# Editing a nanobody against a YqiA/YcfP family hydrolase

The starting design is a nanobody of 122 residues that sets all three of its binding loops (CDRs) against a surface made mostly of loops. That surface belongs to the target, a YqiA/YcfP family alpha/beta fold hydrolase. All structures and binding outcomes here are computed, not measured.

Target sequence: MTKKMNDIVENISDTLPVMMYLHGFMSGANGAKQRQLQRKFKGRYRVIAPELDADPDSSLEVINRAIREEHPEIIIGTSLGGFMALECESGDADVVIVNPCLFPKSQLAQWVGEEHTYFCKRLDGVQTYTLTQATLDKYGRYDAVQSVRDNAPRVSALCSTADDLLGDSHVEALTGLVWDSYFKVVDDFGHQCKDAGMTHLYDLLELVIDRRRRMGGSPRTTSVNPGRDR

Starting design: QVQLQESGGGLVQAGGSLRLSCAKSGRDFDIQVMGWFRQAPGKEREFVAAITEEDDITNYADSVKGRFTILRDKGMNTAYLQMNSLEPEDTAVYYCAASYMGTRKARHYKFWGQGTQVTVSS

A model of the two together, with the target as the first chain:
């Protein structure tokens, strides 16, 4: 009897569904966004966040291993993490992207060859990174817009027109591909999902969570957009 | 619009110390880094130090490591540059700057102060 009670207490977080957060370029696993998600969804989701670099081969390998081990129901990606969320082996997970960097080969080109400081403390203690052209060229093997097409309707998006780094590139690319009810376009936060952006993200996540409960999982890729012709 | 205003410059003896301050006012959604650059007479503007908002990650030019310390307040409204063991070669106009990215390249900094003169006498 004591073991059963201890198993229940010790396993409560282990029985929670998993939410995986994918950080953007020059960020890390223990950044502000993953901590905010952990606090917001405490007791409802176990939040995991693998630590990524800008190389899509190594980062997708880390992500895909985490998916196989943890079976996340929801995968959230910001900026370059949005690209990774679209290209990973997400299975039936809902994918939620925020200000996604959909065209990394062009959108990160300005950063090639220069040493940059990570925004947050990295787990390995290495706090600088230099993006090479060879690494950037690897993104040419992927088509994030096609991945949205292939995986709608289980792709939801939050984009801000106040994103000075990526401009309207994500809004333009995603309009007509992401279902209207799960595509939020706002103007009150920047490229980084902070403050008002986090409030919008929580609202979108609650819509996604509610849909999963109503449907018993993510919608099929052949589903028709509910706000469109039946 | 974001404005940056430096203060704390002046004349100091070699081996002395000086603290620069940079006050940021206004709003920009994307600023995550504050930094310091300097320009000596006849030279190009060069990177000195930068600090990130999230975890206070710092980066320093090799010429100032161990002598200069960049600091900030909570909320990233003020950045400081504590300059110790000053040398005549540190004489320059010091500029505060703000950026999205933690970079050493001036062209990636979005906003700039007007500069404050630091003069180190021998």

Numbering is sequential along each chain and follows no antibody scheme. In CDR1, Phe29 rests on target Ala162 and Asp188 to Gly190. CDR2 lies along target Thr117 to Lys121 and reaches Lys194. In CDR3, Tyr100 and Met101 meet target Phe119, while several basic residues face the target's acidic Glu114 and Glu115.

Each variant edits the nanobody that is best so far, called the baseline.

## His108Arg

His108, in CDR3, donates a hydrogen bond to target Glu114. Replacing it with arginine places the variant above the starting design in predicted binding, and it becomes the baseline.

Arg108 forms a salt bridge with target Glu114, lies against Trp111, and hydrogen-bonds to the side chain and backbone of Gln110. Its reach and charge probably help in this setting, even though binder Tyr100 loses some contacts.

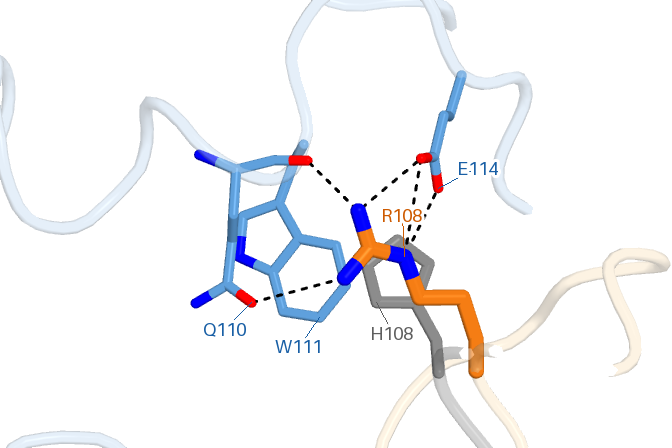
His108Arg, with the old side chain gray, the new one orange, and target Gln110, Trp111 and Glu114 blue. Dashes in these pictures mark polar contacts in a single prediction; the text follows the consensus of the predictions, so the two can differ.

## Arg108Asn

Asparagine replaces the arginine that spans target Gln110, Trp111 and Glu114. The edit impairs modelled binding, so Arg108 stays.

Asn108 keeps only a hydrogen bond to Glu114. The lost contacts may matter in this baseline, but binder Asp30 and Gln32 also give up interactions, so the cause need not be local.

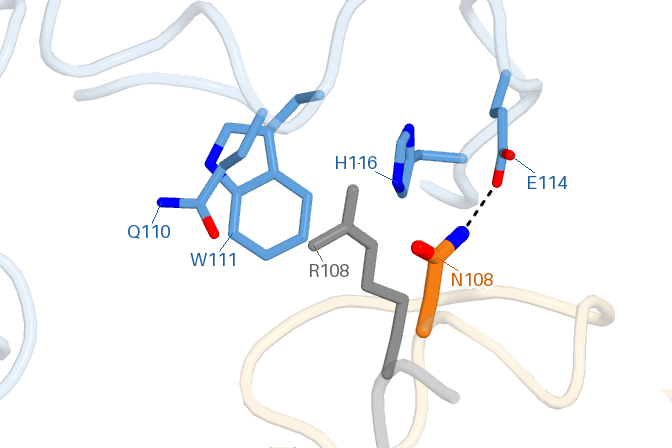
Arg108Asn beside target Gln110, Trp111, Glu114 and His116.

## Arg107Lys

Arg107, also in CDR3, has its own salt bridge to target Glu114. On this prediction, lysine there would leave binding about the same, and the baseline is unchanged.

Lys107 makes the same bridge, which suggests that either positive group serves.

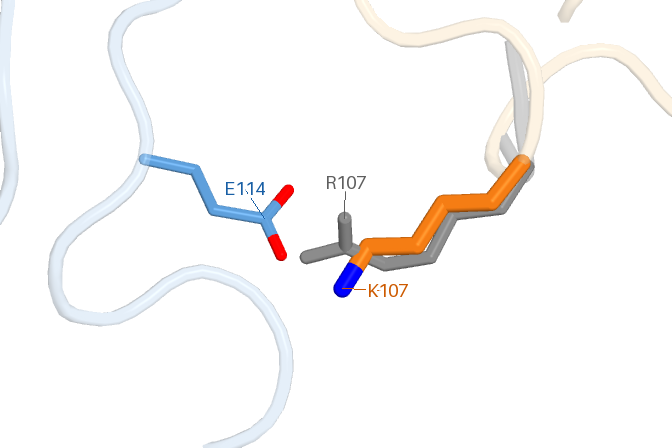
Arg107Lys beside target Glu114.

## Thr52Asn + Gly102Ile

Thr52 in CDR2 touches target Phe119 and hydrogen-bonds to its backbone, while Gly102 in CDR3 pairs backbone to backbone with target Thr117. The expected effect of the two edits is stronger binding, and both enter the baseline.

Both hydrogen bonds survive. Asn52 no longer leans on Phe119, but Ile102 now covers Thr117 and Phe119, and binder Tyr100 and Met101 regain contact with that ring. Burial of nonpolar surface is a plausible reason, although this variant cannot divide the credit between its edits.

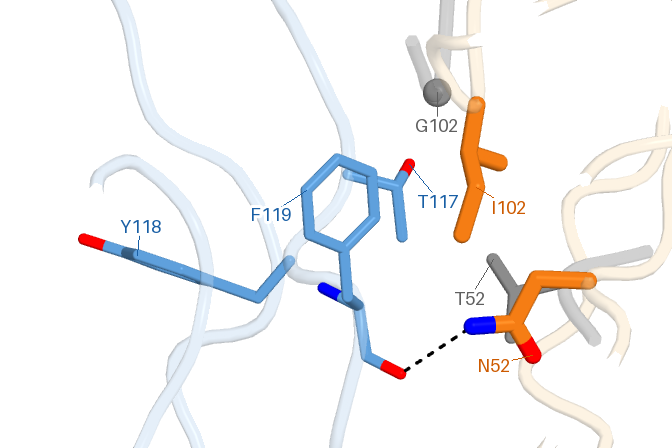
Thr52Asn + Gly102Ile around target Thr117, Tyr118 and Phe119.

## Arg108Ser

Arg108, still engaging target Gln110, Trp111 and Glu114, is cut back to serine. The change seems to do little to predicted binding, and arginine is retained.

Ser108 only hydrogen-bonds to Glu114, but binder Thr103 and Lys105 pick up contacts with the same glutamate and may compensate. The arginine's value apparently depends on the surrounding design or on what replaces it.

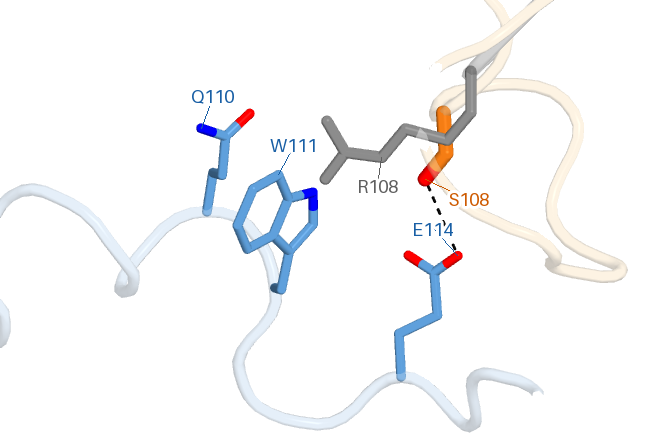
Arg108Ser beside target Gln110, Trp111 and Glu114.

## Asn52Thr + Ile57Val

In CDR2, Asn52 bonds to the backbone of target Phe119, and Ile57 lies across Phe119, Cys120 and Lys121. The prediction places this pair of edits below the baseline, and neither is kept.

Thr52 merely grazes Phe119, Val57 falls short of Lys121, and binder Ile102 loses its contact with Phe119. A looser fit along this target loop is the likely cost, and either edit could contribute.

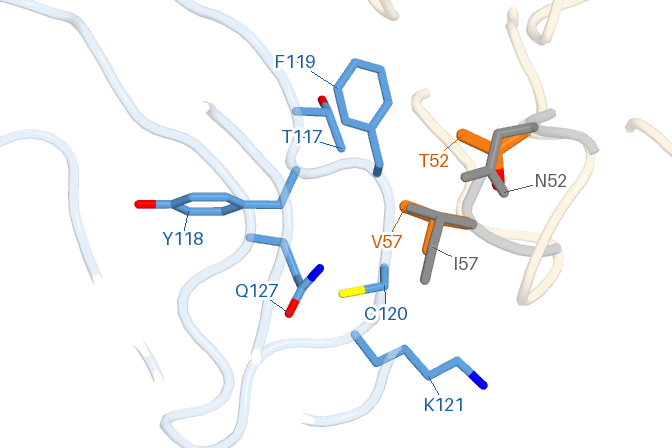
Asn52Thr + Ile57Val along target Thr117 to Lys121 and Gln127.

## Phe29Tyr + Ile102Val

Phe29 sits on target Ala162, Asp188, Phe189 and Gly190, and Ile102 covers target Thr117 and Phe119. Together these conservative edits impair computed binding, so the baseline stands.

Tyr29 touches everything phenylalanine does. Val102, one carbon shorter than isoleucine, holds Thr117 but misses Phe119. That gap is the more visible explanation, though a cost from the tyrosine hydroxyl cannot be excluded.

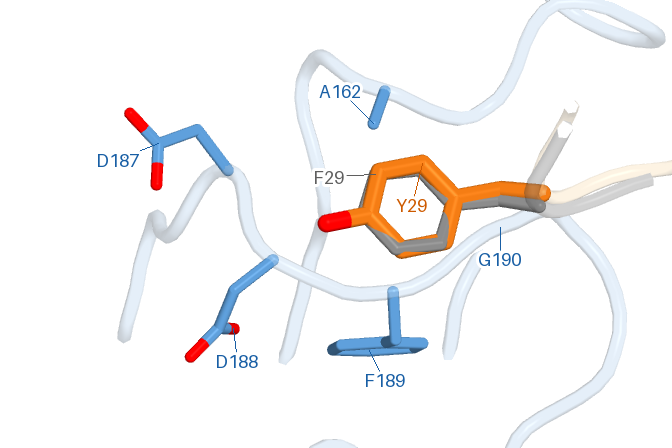
Phe29Tyr beside target Ala162 and Asp187 to Gly190.

## Phe29Met + Arg107Tyr

Methionine replaces the ring lying on target Ala162 and Asp188 to Gly190, and tyrosine replaces an arginine paired with target Glu114. As modelled, binding would be about the same, and the edits are not adopted.

Met29 touches only Asp188 and Phe189, while Tyr107 rests against Glu114 and hydrogen-bonds to it. Both positions seem to allow some variety, unless a gain at one hides a loss at the other.

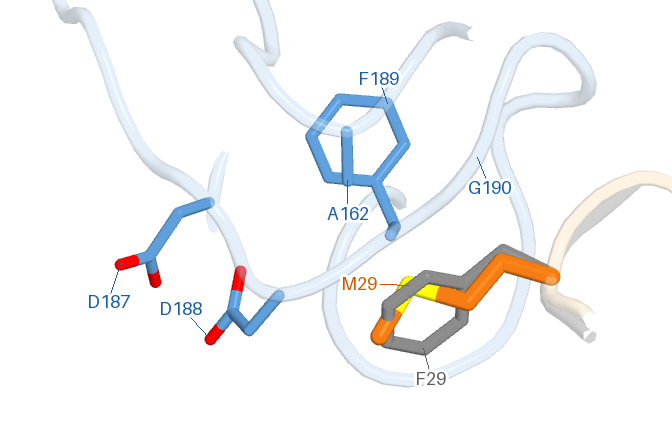
Phe29Met beside target Ala162 and Asp187 to Gly190.

## Asp55Arg

In the baseline, Asp55 of CDR2 forms a salt bridge with Arg35, on a target helix, and touches target Cys120. The predicted effect of reversing its charge is weaker binding, so aspartate stays.

Arg55 finds no lasting partner, and binder Glu54 comes away from target Ala32. An arginine is probably unwelcome near the positive Arg35.

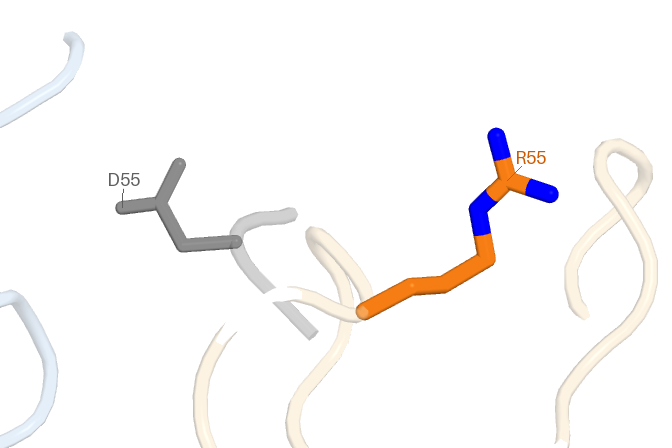
Asp55Arg, with the old binder laid onto the new pose and no target residue near enough to draw.

## Gln32Phe + Arg107Lys

Gln32 in CDR1 touches target Phe119, and Arg107 pairs with target Glu114. The double change seems to hurt modelled binding and is set aside.

Lys107 preserves the salt bridge. Phe32 lies against target Gln192 and Lys194 instead of Phe119, and binder Tyr100 loses contact with Phe119 and Gln192. Since Arg107Lys alone is neutral in an earlier baseline, suspicion falls on the new ring, which may displace Tyr100.

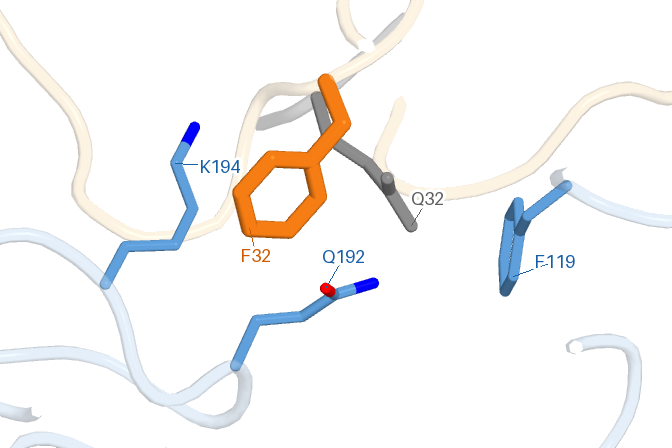
Gln32Phe among target Phe119, Gln192 and Lys194.

## Ile102Gly

This edit removes the side chain covering target Thr117 and Phe119 while leaving binder Asn52 in place. Computed binding falls far below that of the baseline, which keeps Ile102.

Gly102 retains the backbone hydrogen bond to Thr117, but its packing is gone, and binder Tyr100 parts from target Phe119 and Gln192. This isolates the isoleucine side chain as a major contributor, probably both burying surface and steadying the CDR3 loop.

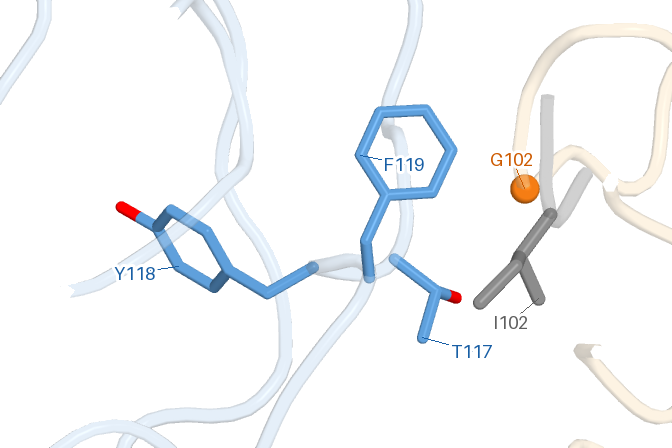
Ile102Gly beside target Thr117, Tyr118 and Phe119.

## Asp55Asn + Arg107Asp

Asp55 and Arg107 form salt bridges with target Arg35 and Glu114, respectively. Editing both impairs predicted binding, and the variant is dropped.

Asn55 bonds to the backbone of target Phe119, a contact that binder Asn52 loses. Asp107 makes no stable contact, perhaps because Glu114 repels it. Binder Lys105 gains a bridge to Glu114, but binder Glu53 loses its bridge to target Lys194, so poorer charge pairing overall is a likely cause.

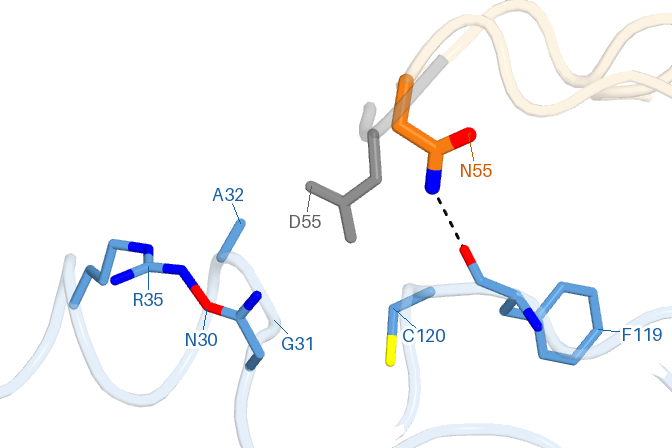
The Asp55Asn edit of this pair, near target Asn30 to Ala32, Arg35, Phe119 and Cys120.

## Asp55Asn

Here only Asp55 changes, the residue that meets target Arg35 and Cys120. On this prediction, asparagine would make binding weaker, so Asp55 remains.

Asn55 again trades those contacts for a hydrogen bond to the target Phe119 backbone. The two side chains are nearly the same size, which makes this a useful test of charge. Together with Asp55Arg, it implies that the negative charge matters.

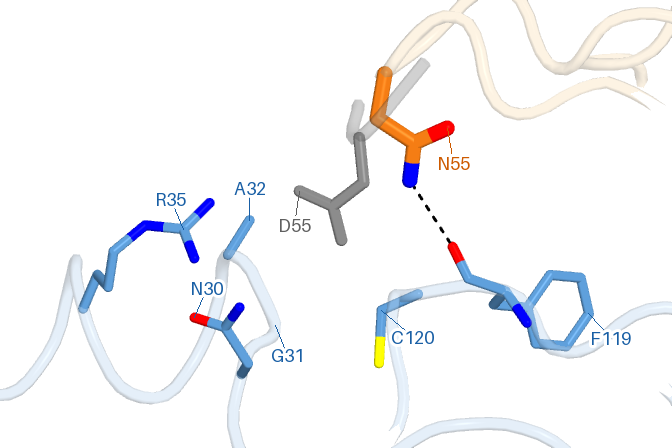
Asp55Asn near target Asn30 to Ala32, Arg35, Phe119 and Cys120.

## Phe29Asp + Ile102Val

Aspartate replaces the ring on target Ala162 and Asp188 to Gly190, and valine replaces the isoleucine on target Thr117 and Phe119. The expected effect is much weaker binding, and neither edit is kept.

Asp29 leaves its patch and only brushes target Lys194. Val102 touches Phe119 but loses the backbone bond to Thr117, and contacts elsewhere in all three CDRs lapse. The same valine costs less alongside Tyr29, so an acid in place of a ring, near the acidic Asp188, probably adds to the damage.

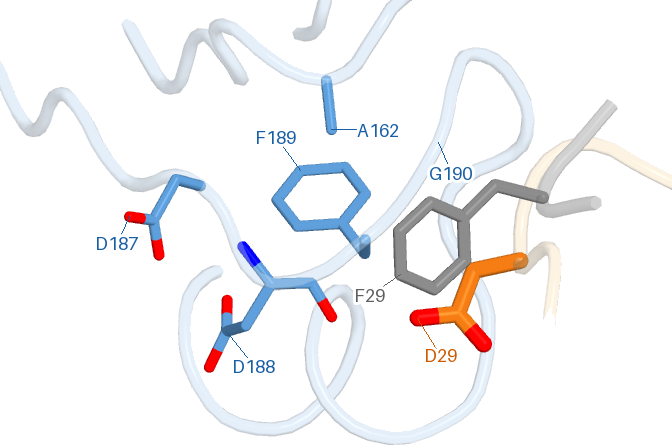
Phe29Asp with target Ala162 and Asp187 to Gly190.

## Phe29His + Glu53Gly

Phe29 occupies the patch around target Phe189, and Glu53 in CDR2 forms a salt bridge with target Lys194. The combined change seems to hurt computed binding, leaving the baseline as it is.

His29 keeps the ring's contacts, whereas Gly53 has no side chain to reach Lys194. The missing bridge is a reasonable explanation, though the greater polarity of histidine could also count.

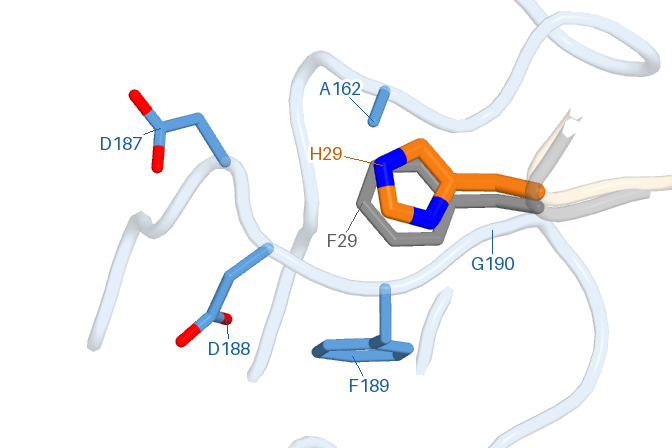
Phe29His beside target Ala162 and Asp187 to Gly190.

## Glu53Asp + Lys105Tyr

Glu53 pairs with target Lys194, while Lys105 in CDR3 has no persistent target contact in this baseline. The prediction places the edited design above the baseline, and both edits are carried forward.

Asp53 maintains the salt bridge. Tyr105 lies against target Glu114 and His116 and hydrogen-bonds to the Glu115 backbone. Binder Thr103 and Gln32 also gain hydrogen bonds, to target His116 and Lys194 respectively. The added contacts plausibly explain the gain, but neither edit is tested alone.

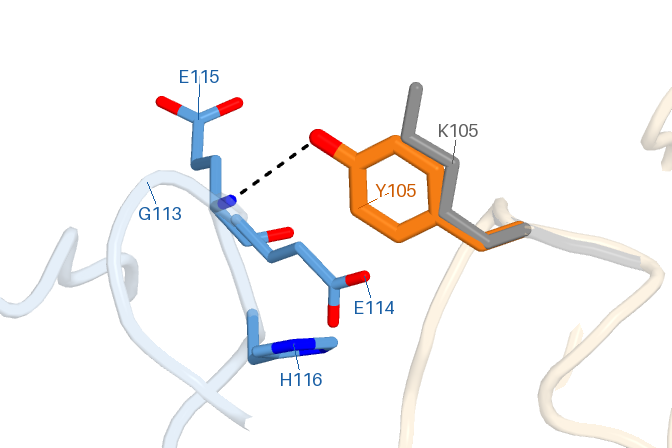
Lys105Tyr beside target Gly113, Glu114, Glu115 and His116.

## Ile102Ser

Small, polar serine replaces the isoleucine over target Thr117 and Phe119. The edit greatly impairs predicted binding, and Ile102 is retained.

Ser102 keeps the backbone bond and still touches both residues, so its contacts alone do not explain the drop. It presumably buries much less nonpolar surface. As with glycine, binder Tyr100 also loses contacts, here with target Phe119 and His191, along with its hydrogen bond to Gln192.

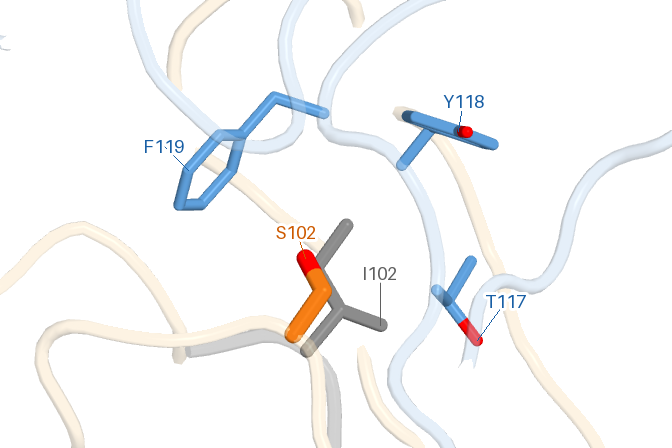
Ile102Ser beside target Thr117, Tyr118 and Phe119.

## Thr52Asn + Glu53Asp + Gly102Ile + Lys105Tyr + His108Arg

The best design carries these five edits. Its predicted binding is far better than that of the starting design, and its interface is modelled with confidence.

Final design: QVQLQESGGGLVQAGGSLRLSCAKSGRDFDIQVMGWFRQAPGKEREFVAAINDEDDITNYADSVKGRFTILRDKGMNTAYLQMNSLEPEDTAVYYCAASYMITRYARRYKFWGQGTQVTVSS

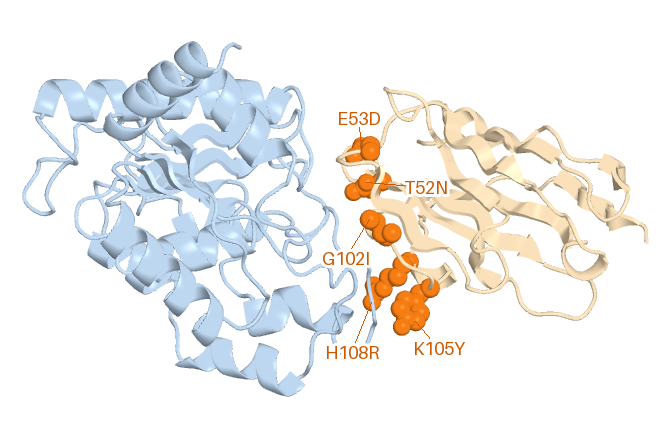
The whole final complex, with the target pale blue, the binder pale orange, and side chains that differ from the start as orange spheres.

## What the target wants from a binder

The predictions favor nonpolar cover for target Thr117 and Phe119. Binder Ile102 supplies it, with Tyr100, Met101 and Ile57 also gathered around the target ring. They also favor an acid at binder position 55, facing target Arg35, and probably another at 53, facing Lys194. Position 29 appears to suit a large nonpolar side chain such as phenylalanine or methionine.

Around target Glu114, the favored design offers Tyr105, Arg107 and Arg108, but there is more latitude. Lysine serves at 107, as does tyrosine in a paired edit. At 108, serine matches arginine in a later baseline, although histidine and asparagine fall short earlier.

The predictions argue most clearly against glycine or serine at 102 and against removing the negative charge at 55. On the less direct evidence of paired edits, they also disfavor valine at 102, an acid at 29, a bulky ring at 32, glycine at 53, and threonine at 52 combined with valine at 57.